Client: How does the starting design sit on its target, the metal ABC transporter ATPase from Tumebacillus?
Target sequence: MFPFLIGRRVYSMMKKYQIEILNHQPGRIELYSPMWKDSDEMSELLTQFDKEPGLHNIAFAKREGTLQISFDEALTKDYARLEQWMQRLEQFGRNR
Starting antibody Fv: VH: EVQLVESGGGLVQPGGSLRLSCAASGFNFLLVFIVWVRQAPGKGLEWVAFIYTLLFFTYYADTMKGRFTISRDNSKNTLYLQMNSLRAEDTAVYYCTRAAAEDGLFDVWGQGTLVTVSS VL: DIQMTQSPSSLSASVGDRVTITCSASSSDGELYWYQQKPGKSPKPWIYRDSNLASGVPSRFSGSGSGTDFTLTISSLQPEDFATYYCQHLHTTTSTFGQGTKVEIK

Backbone model:
Amino acid sequence: MFPFLIGRRVYSMMKKYQIEILNHQPGRIELYSPMWKDSDEMSELLTQFDKEPGLHNIAFAKREGTLQISFDEALTKDYARLEQWMQRLEQFGRNR
Amino acid sequence: EVQLVESGGGLVQPGGSLRLSCAASGFNFLLVFIVWVRQAPGKGLEWVAFIYTLLFFTYYADTMKGRFTISRDNSKNTLYLQMNSLRAEDTAVYYCTRAAAEDGLFDVWGQGTLVTVSS
Amino acid sequence: DIQMTQSPSSLSASVGDRVTITCSASSSDGELYWYQQKPGKSPKPWIYRDSNLASGVPSRFSGSGSGTDFTLTISSLQPEDFATYYCQHLHTTTSTFGQGTKVEIK
């Protein structure tokens, strides 16, 4: 998959859900959205990723609307899985 | 002001190596594509390598794969293109350019840096 | 790989002429972009996603086409339009530039 097409979908999702990147470093990302504050739907979504190989930690601060994810850096090269995750996230957004 | 500035070009022998720099200023280096594009003297444009700065996704043109590597220094908003095993056909002006994630347009271009591969 | 055929490779025209440049792609999956480059300068964004003008591009320029066949048109050529124009096909798996069309003003 050519990265531009994935990047465009990521950009569209971040714009739609007002997602901001608070911190980004190898194997770790911290995100914020005002739409995530006190969101039971966000908590439900995150349970779908509890057993994903290569995701080490998902920490959601529901009151603050912040999300911290730790992961294997090799995941950034697993384009088939990233596509699968993007499809799950897009489907979840349509059901709301 | 939004700018990209290439540096590091020069004369190198066949089989040699060279590292180019692409320094960014005036924009967030976090959610963009940076693309290395080259132009041989009197010829057209040819993309070399892409990076999406979020999560460091990298892609290389098939003809460059294995010889060229992108790396990054986030503390200086700078990307590097490491070029190894250089050949005469790699002689070109090398540009770095920004591709907006929203529309894919290469909207900011550096001035270019000349790489000459010659005995 | 995607092959791009850009034509003509060069042309000469008078101020006020209508100029048409074409690009053909070997695949229908993708979008077409255009760039203007003047001698000694880096390329400038010109047209994106087939027909959208980049910021600052005069309205005498237009892009059209879809699938595999695309055109850039200058409705009334001006002296400042002397340049080389490149098309770029952005596909799901790669990106390819055309060979360029050099536009010379008589």

Consultant: All structures here are model-generated, and their binding effects are predicted rather than measured. Numbering is sequential along each chain; antibody residues carry VH or VL, and unmarked residues are the target's.

Both chains gather around F2 and F4 at the target's N-terminus. VH F33, VH V35, VH F50, VH F106 and VL L90 surround F4. Along the same helix, VL E31 forms a salt bridge with R8. CDR-H1 and CDR-H2 cover I21, H24 and F71 on the strands, and CDR-H2 also reaches the helix bearing Y79.

Client: The first trial swaps L to Y at position 54 and F to Y at position 57, both in VH. The leucine touches I21 and H24; the phenylalanine touches T76, Y79 and L82. What happens?

Consultant: The predicted effect is negative, and no reliable pose emerges. Added bulk or hydroxyls may suit these largely nonpolar contacts poorly, but either swap could be responsible.

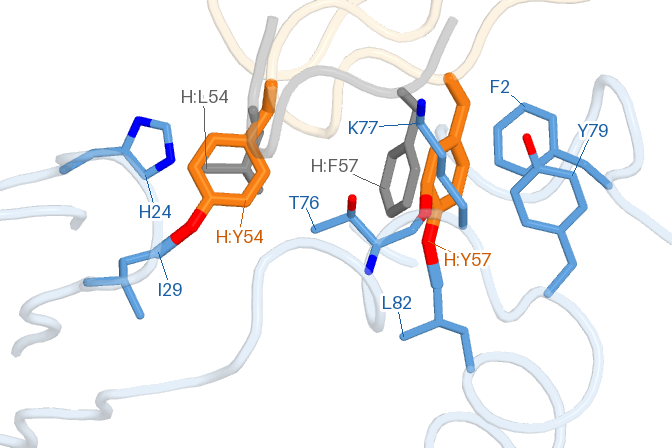
VH L to Y at position 54 and F to Y at position 57 near H24, T76 and Y79, with old side chains gray, new ones orange and target residues blue. Dashes in these pictures mark polar contacts in a single prediction; the text follows the consensus of the predictions, so the two can differ.

Client: What about VL T to M at position 92? The threonine rests on L5 and shares a backbone hydrogen bond with F2.

Consultant: Computed binding is about level, so the parent sequence, the best so far, stays. Methionine keeps the L5 contact without the hydrogen bond, suggesting some tolerance here.

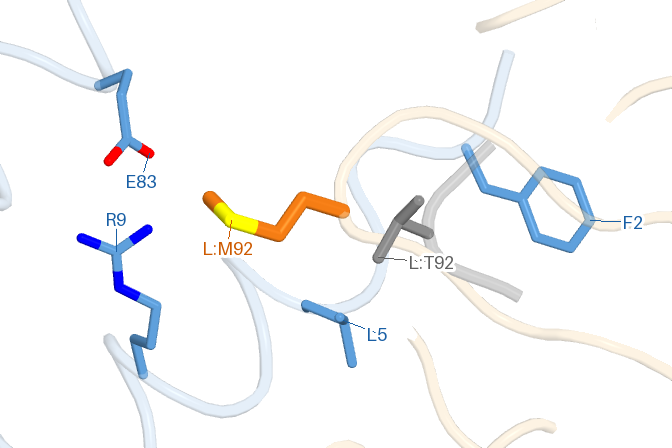
VL T to M at position 92, with F2 and L5.

Client: And VH Y to F at position 52, which lies against G7?

Consultant: The predicted effect is neutral, and the swap is not kept. The ring still covers G7, so the hydroxyl seems dispensable, although VH T58 loses its hydrogen bond to K77.

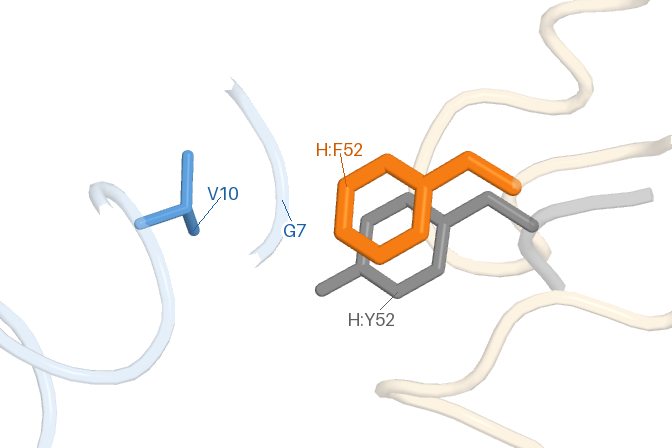
VH Y to F at position 52, with G7 and V10.

Client: Next come VH G to N at position 104 and VL T to R at position 92. The glycine has no stable contact; the threonine meets F2 and L5.

Consultant: The pair is predicted to strengthen binding and enters the parent sequence. VH N104 lies against F4 and hydrogen-bonds to its backbone and to R8, while VL R92 keeps the backbone bond with F2. VH A101 and VL Y33 also gain hydrogen bonds to R8. That polar network is a plausible reason, though neither swap is tested alone.

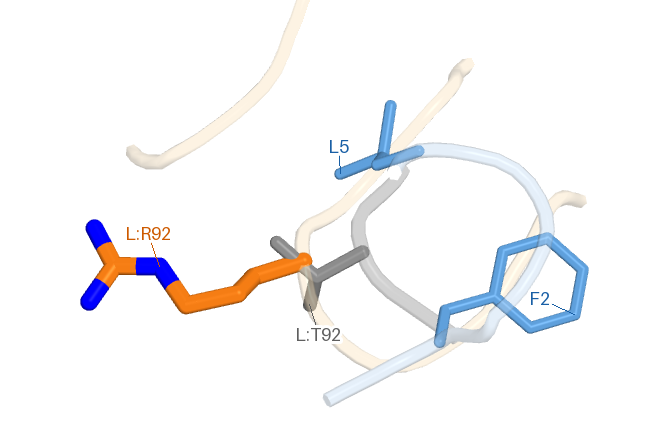
VL T to R at position 92, with F2 and L5.

Client: In VL, how about R to N at position 92 with S to N at position 95? The arginine bonds to F2's backbone, and the serine touches F2.

Consultant: Computed binding goes down sharply. VL N92 only grazes the N-terminus, VL N95 makes no lasting contact, and VH W47 and VH F50 lose F2. The pair appears to loosen the pocket around that ring.

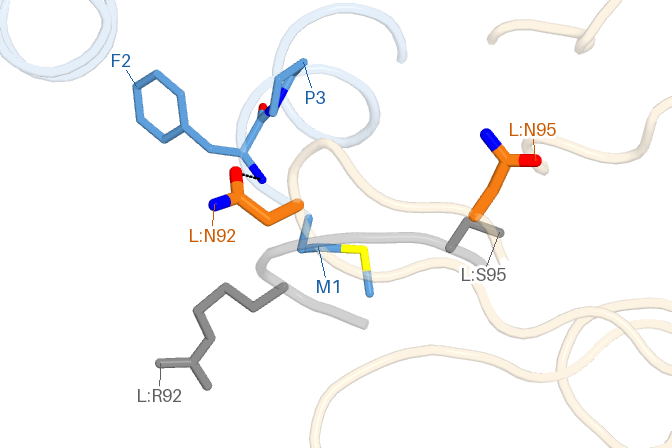
VL R to N at position 92 and S to N at position 95 near M1, F2 and P3, with the old binder overlaid on the new pose.

Client: Take VH F to L at position 33 with L to S at position 55. The phenylalanine covers F4 and G7; the leucine meets I29, F71 and, through its backbone, H24.

Consultant: The predicted effect is strongly negative, with no dependable pose. Both side chains shrink, probably removing nonpolar packing from separate patches at once.

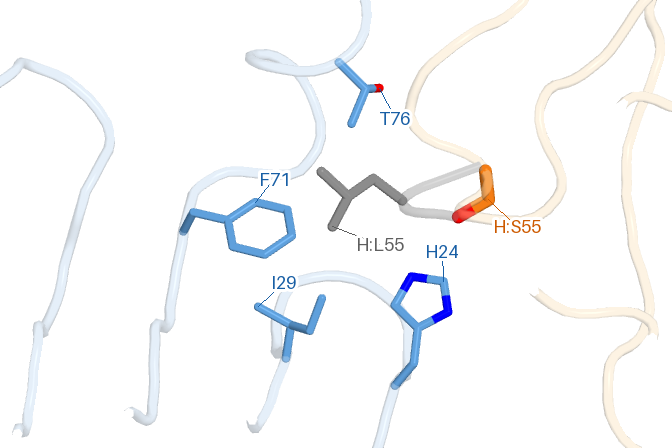
VH L to S at position 55, overlaid on the earlier pose near H24, I29 and F71.

Client: What does VH E to K at position 102 do? The glutamate lies on Y11.

Consultant: It is predicted to weaken binding. Lysine still reaches Y11, but VH N104 loses its hydrogen bonds to F4 and R8. A positive charge near R8 may unsettle that network.

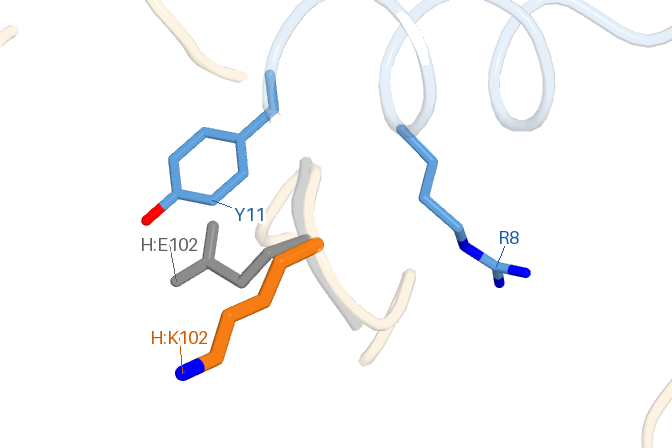
VH E to K at position 102, with R8 and Y11.

Client: And VL H to I at position 91, where histidine just brushes F2 and L5?

Consultant: Computed binding goes down. Isoleucine only skims F2, while VH V35 loses F4 and VH W47 and VH F50 lose F2. The branched side chain may disturb the pocket indirectly.

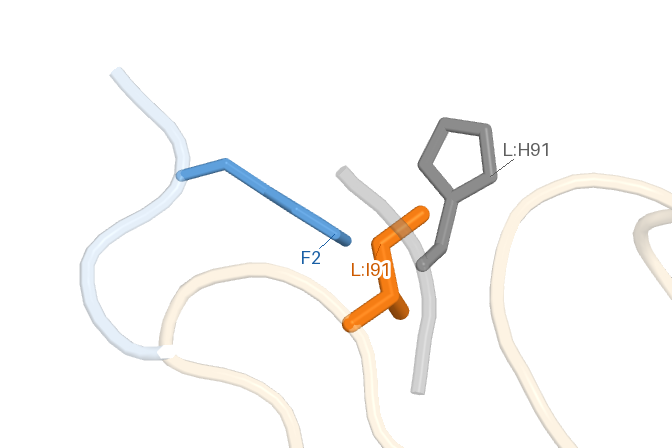
VL H to I at position 91, with F2.

Client: VH T58 hydrogen-bonds to Y79 through backbone. What about T to E at position 58?

Consultant: The predicted effect is negative. Glutamate gains a salt bridge with K77, but the Y79 bond goes, along with some packing on F2, F4 and G7. The charge pair apparently cannot repay those losses.

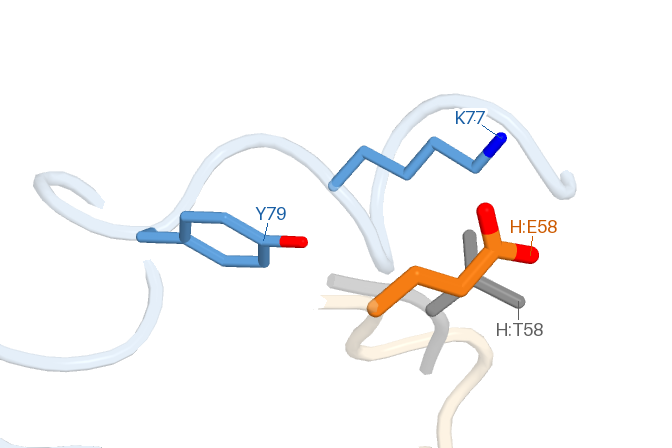
VH T to E at position 58, with K77 and Y79.

Client: How does VL E to Y at position 31 fare, given the glutamate's salt bridge with R8?

Consultant: Computed binding goes down steeply. Tyrosine hardly reaches R8, and VH A101 and VH N104 lose their bonds to it too. The carboxylate probably holds R8 in place for its other partners.

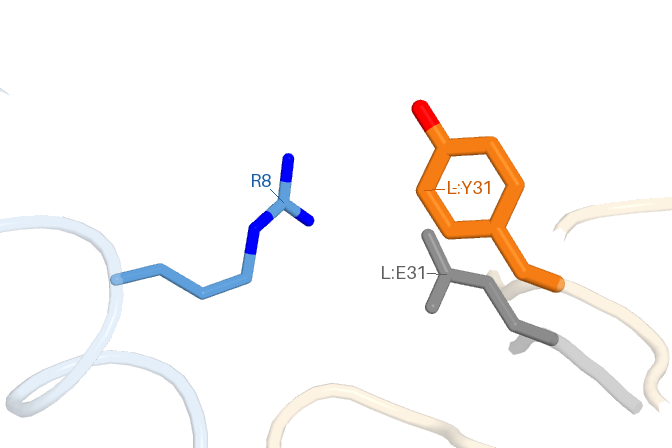
VL E to Y at position 31, with R8.

Client: Back at the threonine bonded to Y79, what about VH T to R at position 58?

Consultant: This is predicted to weaken binding greatly, and the pose becomes uncertain. Repulsion from K77 may contribute, but since glutamate also loses, a compact, uncharged residue may simply fit better.

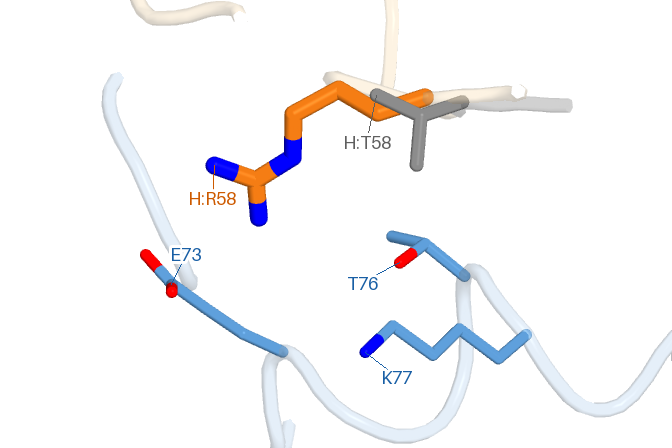
VH T to R at position 58, with E73, T76 and K77.

Client: Now VH F to I at position 56 and D to T at position 103. The phenylalanine rests on H24 and P26; the aspartate is at the fringe of R8.

Consultant: The predicted effect is heavily negative. VH I56 leaves that patch and merely grazes E73, while VH T103 stays marginal to R8. The lost ring, the lost charge or both could matter.

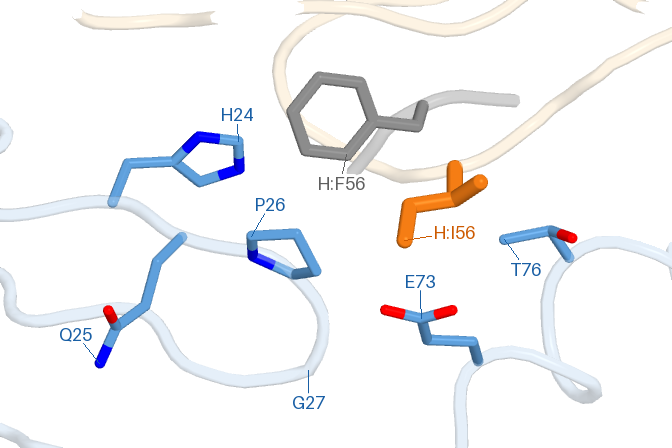
VH F to I at position 56, with H24, P26 and E73.

Client: What of VH L to D at position 30 with T to S at position 53? The leucine covers I21 and H24, which the threonine just brushes.

Consultant: Computed binding goes down. Both new residues hydrogen-bond to H24, the serine through backbone, but the I21 contact at VH position 30 disappears and VH L55 loses H24, I29 and F71. Polar bonds seem a poor exchange for nonpolar cover here.

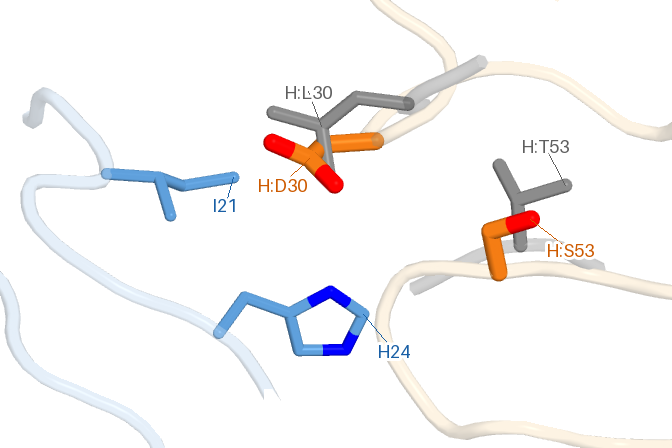
VH L to D at position 30 and T to S at position 53, with I21 and H24.

Client: In VL, consider L to Y at position 90 and S to T at position 95. The leucine touches F2, F4 and L5, and the serine touches F2.

Consultant: Together they are predicted to weaken binding. VL Y90 retains only F4, VL T95 has no stable contact, and VH W47 and VH F50 lose F2. Larger side chains may crowd this pocket.

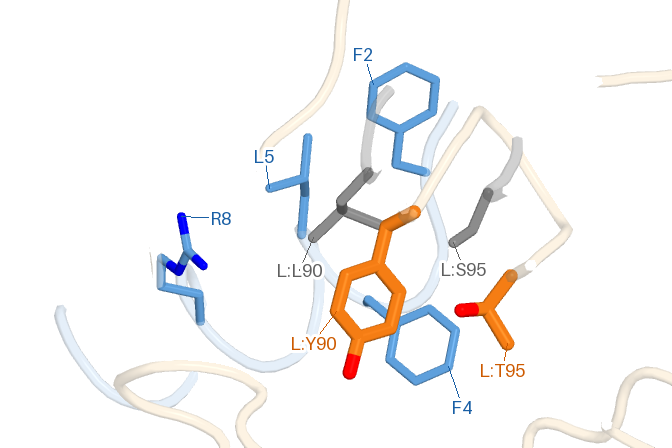
VL L to Y at position 90 and S to T at position 95, with F2, F4 and L5.

Client: And VH D to H at position 103 alone? The aspartate scarcely meets R8.

Consultant: The predicted effect is strongly negative. Histidine is equally peripheral, yet packing on F2 and F4 thins. Direct contacts don't explain this; the negative charge may help near R8 or shape CDR-H3, which would also fit the threonine trial.

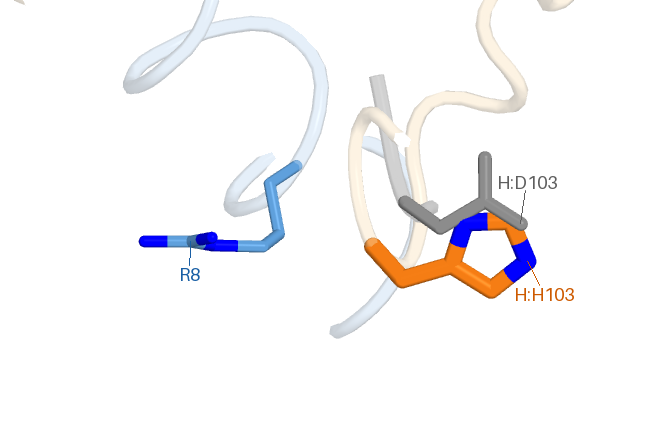
VH D to H at position 103, with R8.

Client: What about VH L to M at position 30 with L to R at position 55? The first covers I21 and H24; the second meets H24, I29 and F71.

Consultant: Computed binding goes down a long way, without a trustworthy pose. Like serine earlier, arginine puts a polar group against I29 and F71, a likely cost, though both trials include another swap.

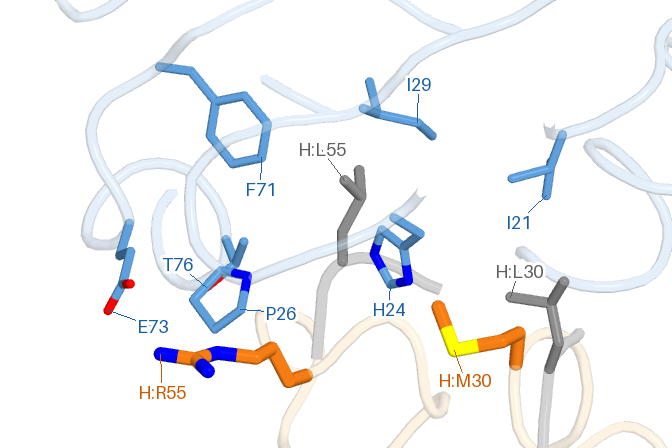
VH L to M at position 30 and L to R at position 55, overlaid on the earlier pose near I21, H24 and F71.

Client: Then VH F to I at position 57 and VL T to S at position 93? The phenylalanine lies on T76 and L82; the threonine skims F2.

Consultant: The predicted effect is positive, and both join the parent sequence. VH I57 touches T76, and VL S93 still only skims F2. Smaller side chains may settle more easily, but the contacts neither explain the gain nor assign it to either swap.

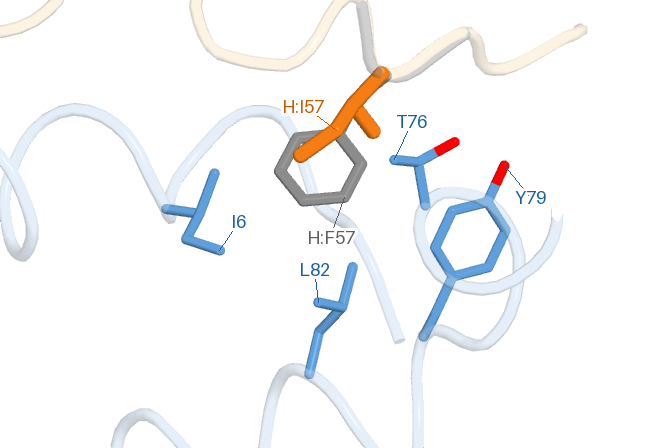
VH F to I at position 57, with T76, Y79 and L82.

Client: How about VL H to S at position 91, the histidine that brushes F2 and L5?

Consultant: Computed binding goes up, and the swap is carried forward. Serine is just as marginal, and VH F56 loses Q25 while VH I57 loses T76, so contacts offer no explanation. Given the isoleucine result, a small polar residue may suit CDR-L3 better.

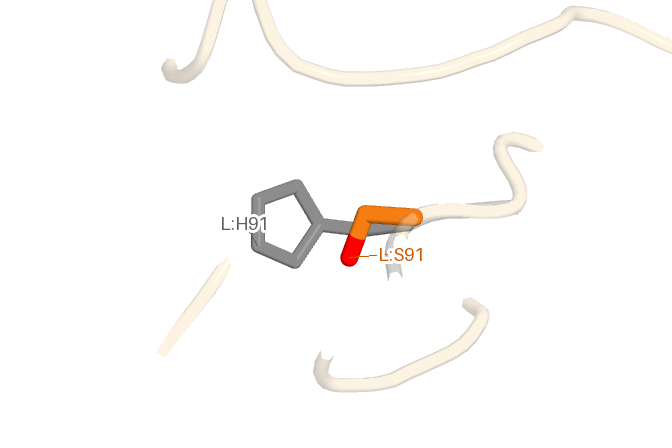
VL H to S at position 91, with no target residue near enough to draw.

Client: Which design is best overall?

Consultant: That one, combining VH I57, VH N104, VL S91, VL R92 and VL S93. Its modelled interface is confident, and its computed binding is far above the start's.
Final sequence: VH: EVQLVESGGGLVQPGGSLRLSCAASGFNFLLVFIVWVRQAPGKGLEWVAFIYTLLFITYYADTMKGRFTISRDNSKNTLYLQMNSLRAEDTAVYYCTRAAAEDNLFDVWGQGTLVTVSS VL: DIQMTQSPSSLSASVGDRVTITCSASSSDGELYWYQQKPGKSPKPWIYRDSNLASGVPSRFSGSGSGTDFTLTISSLQPEDFATYYCQHLSRSTSTFGQGTKVEIK

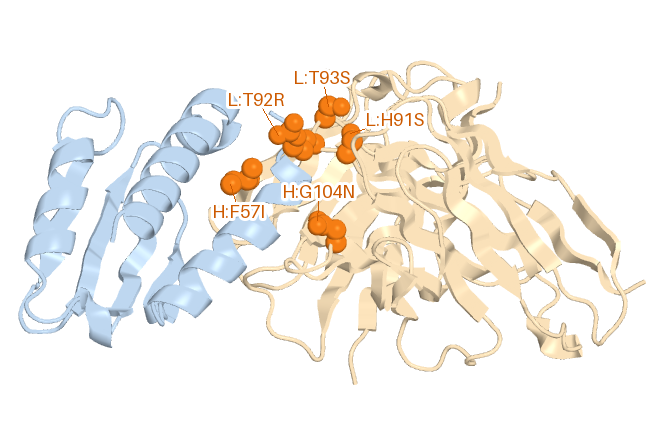
The final complex, target pale blue and binder pale orange, with side chains that differ from the start as orange spheres.

Client: So what does this target want from a binder?

Consultant: The predictions favor a snug, mostly nonpolar pocket for F2 and F4, built from VH F33, VH V35, VH W47, VH F50, VH F106 and VL L90, with small VL S95 alongside. Many losing trials erode this packing.

For R8, they favor acidic VL E31, hydrogen bonds from VH N104, VL Y33 and the VH A101 backbone, and acids at VH positions 102 and 103. On the strand face, they favor nonpolar cover from VH L30, VH L55 and VH F56. Compact VH T58 suits the bond to Y79, and serine suits VL position 91.

They disfavor removing acids near R8, long charged residues at VH position 58, and trading established packing for an isolated hydrogen bond or salt bridge.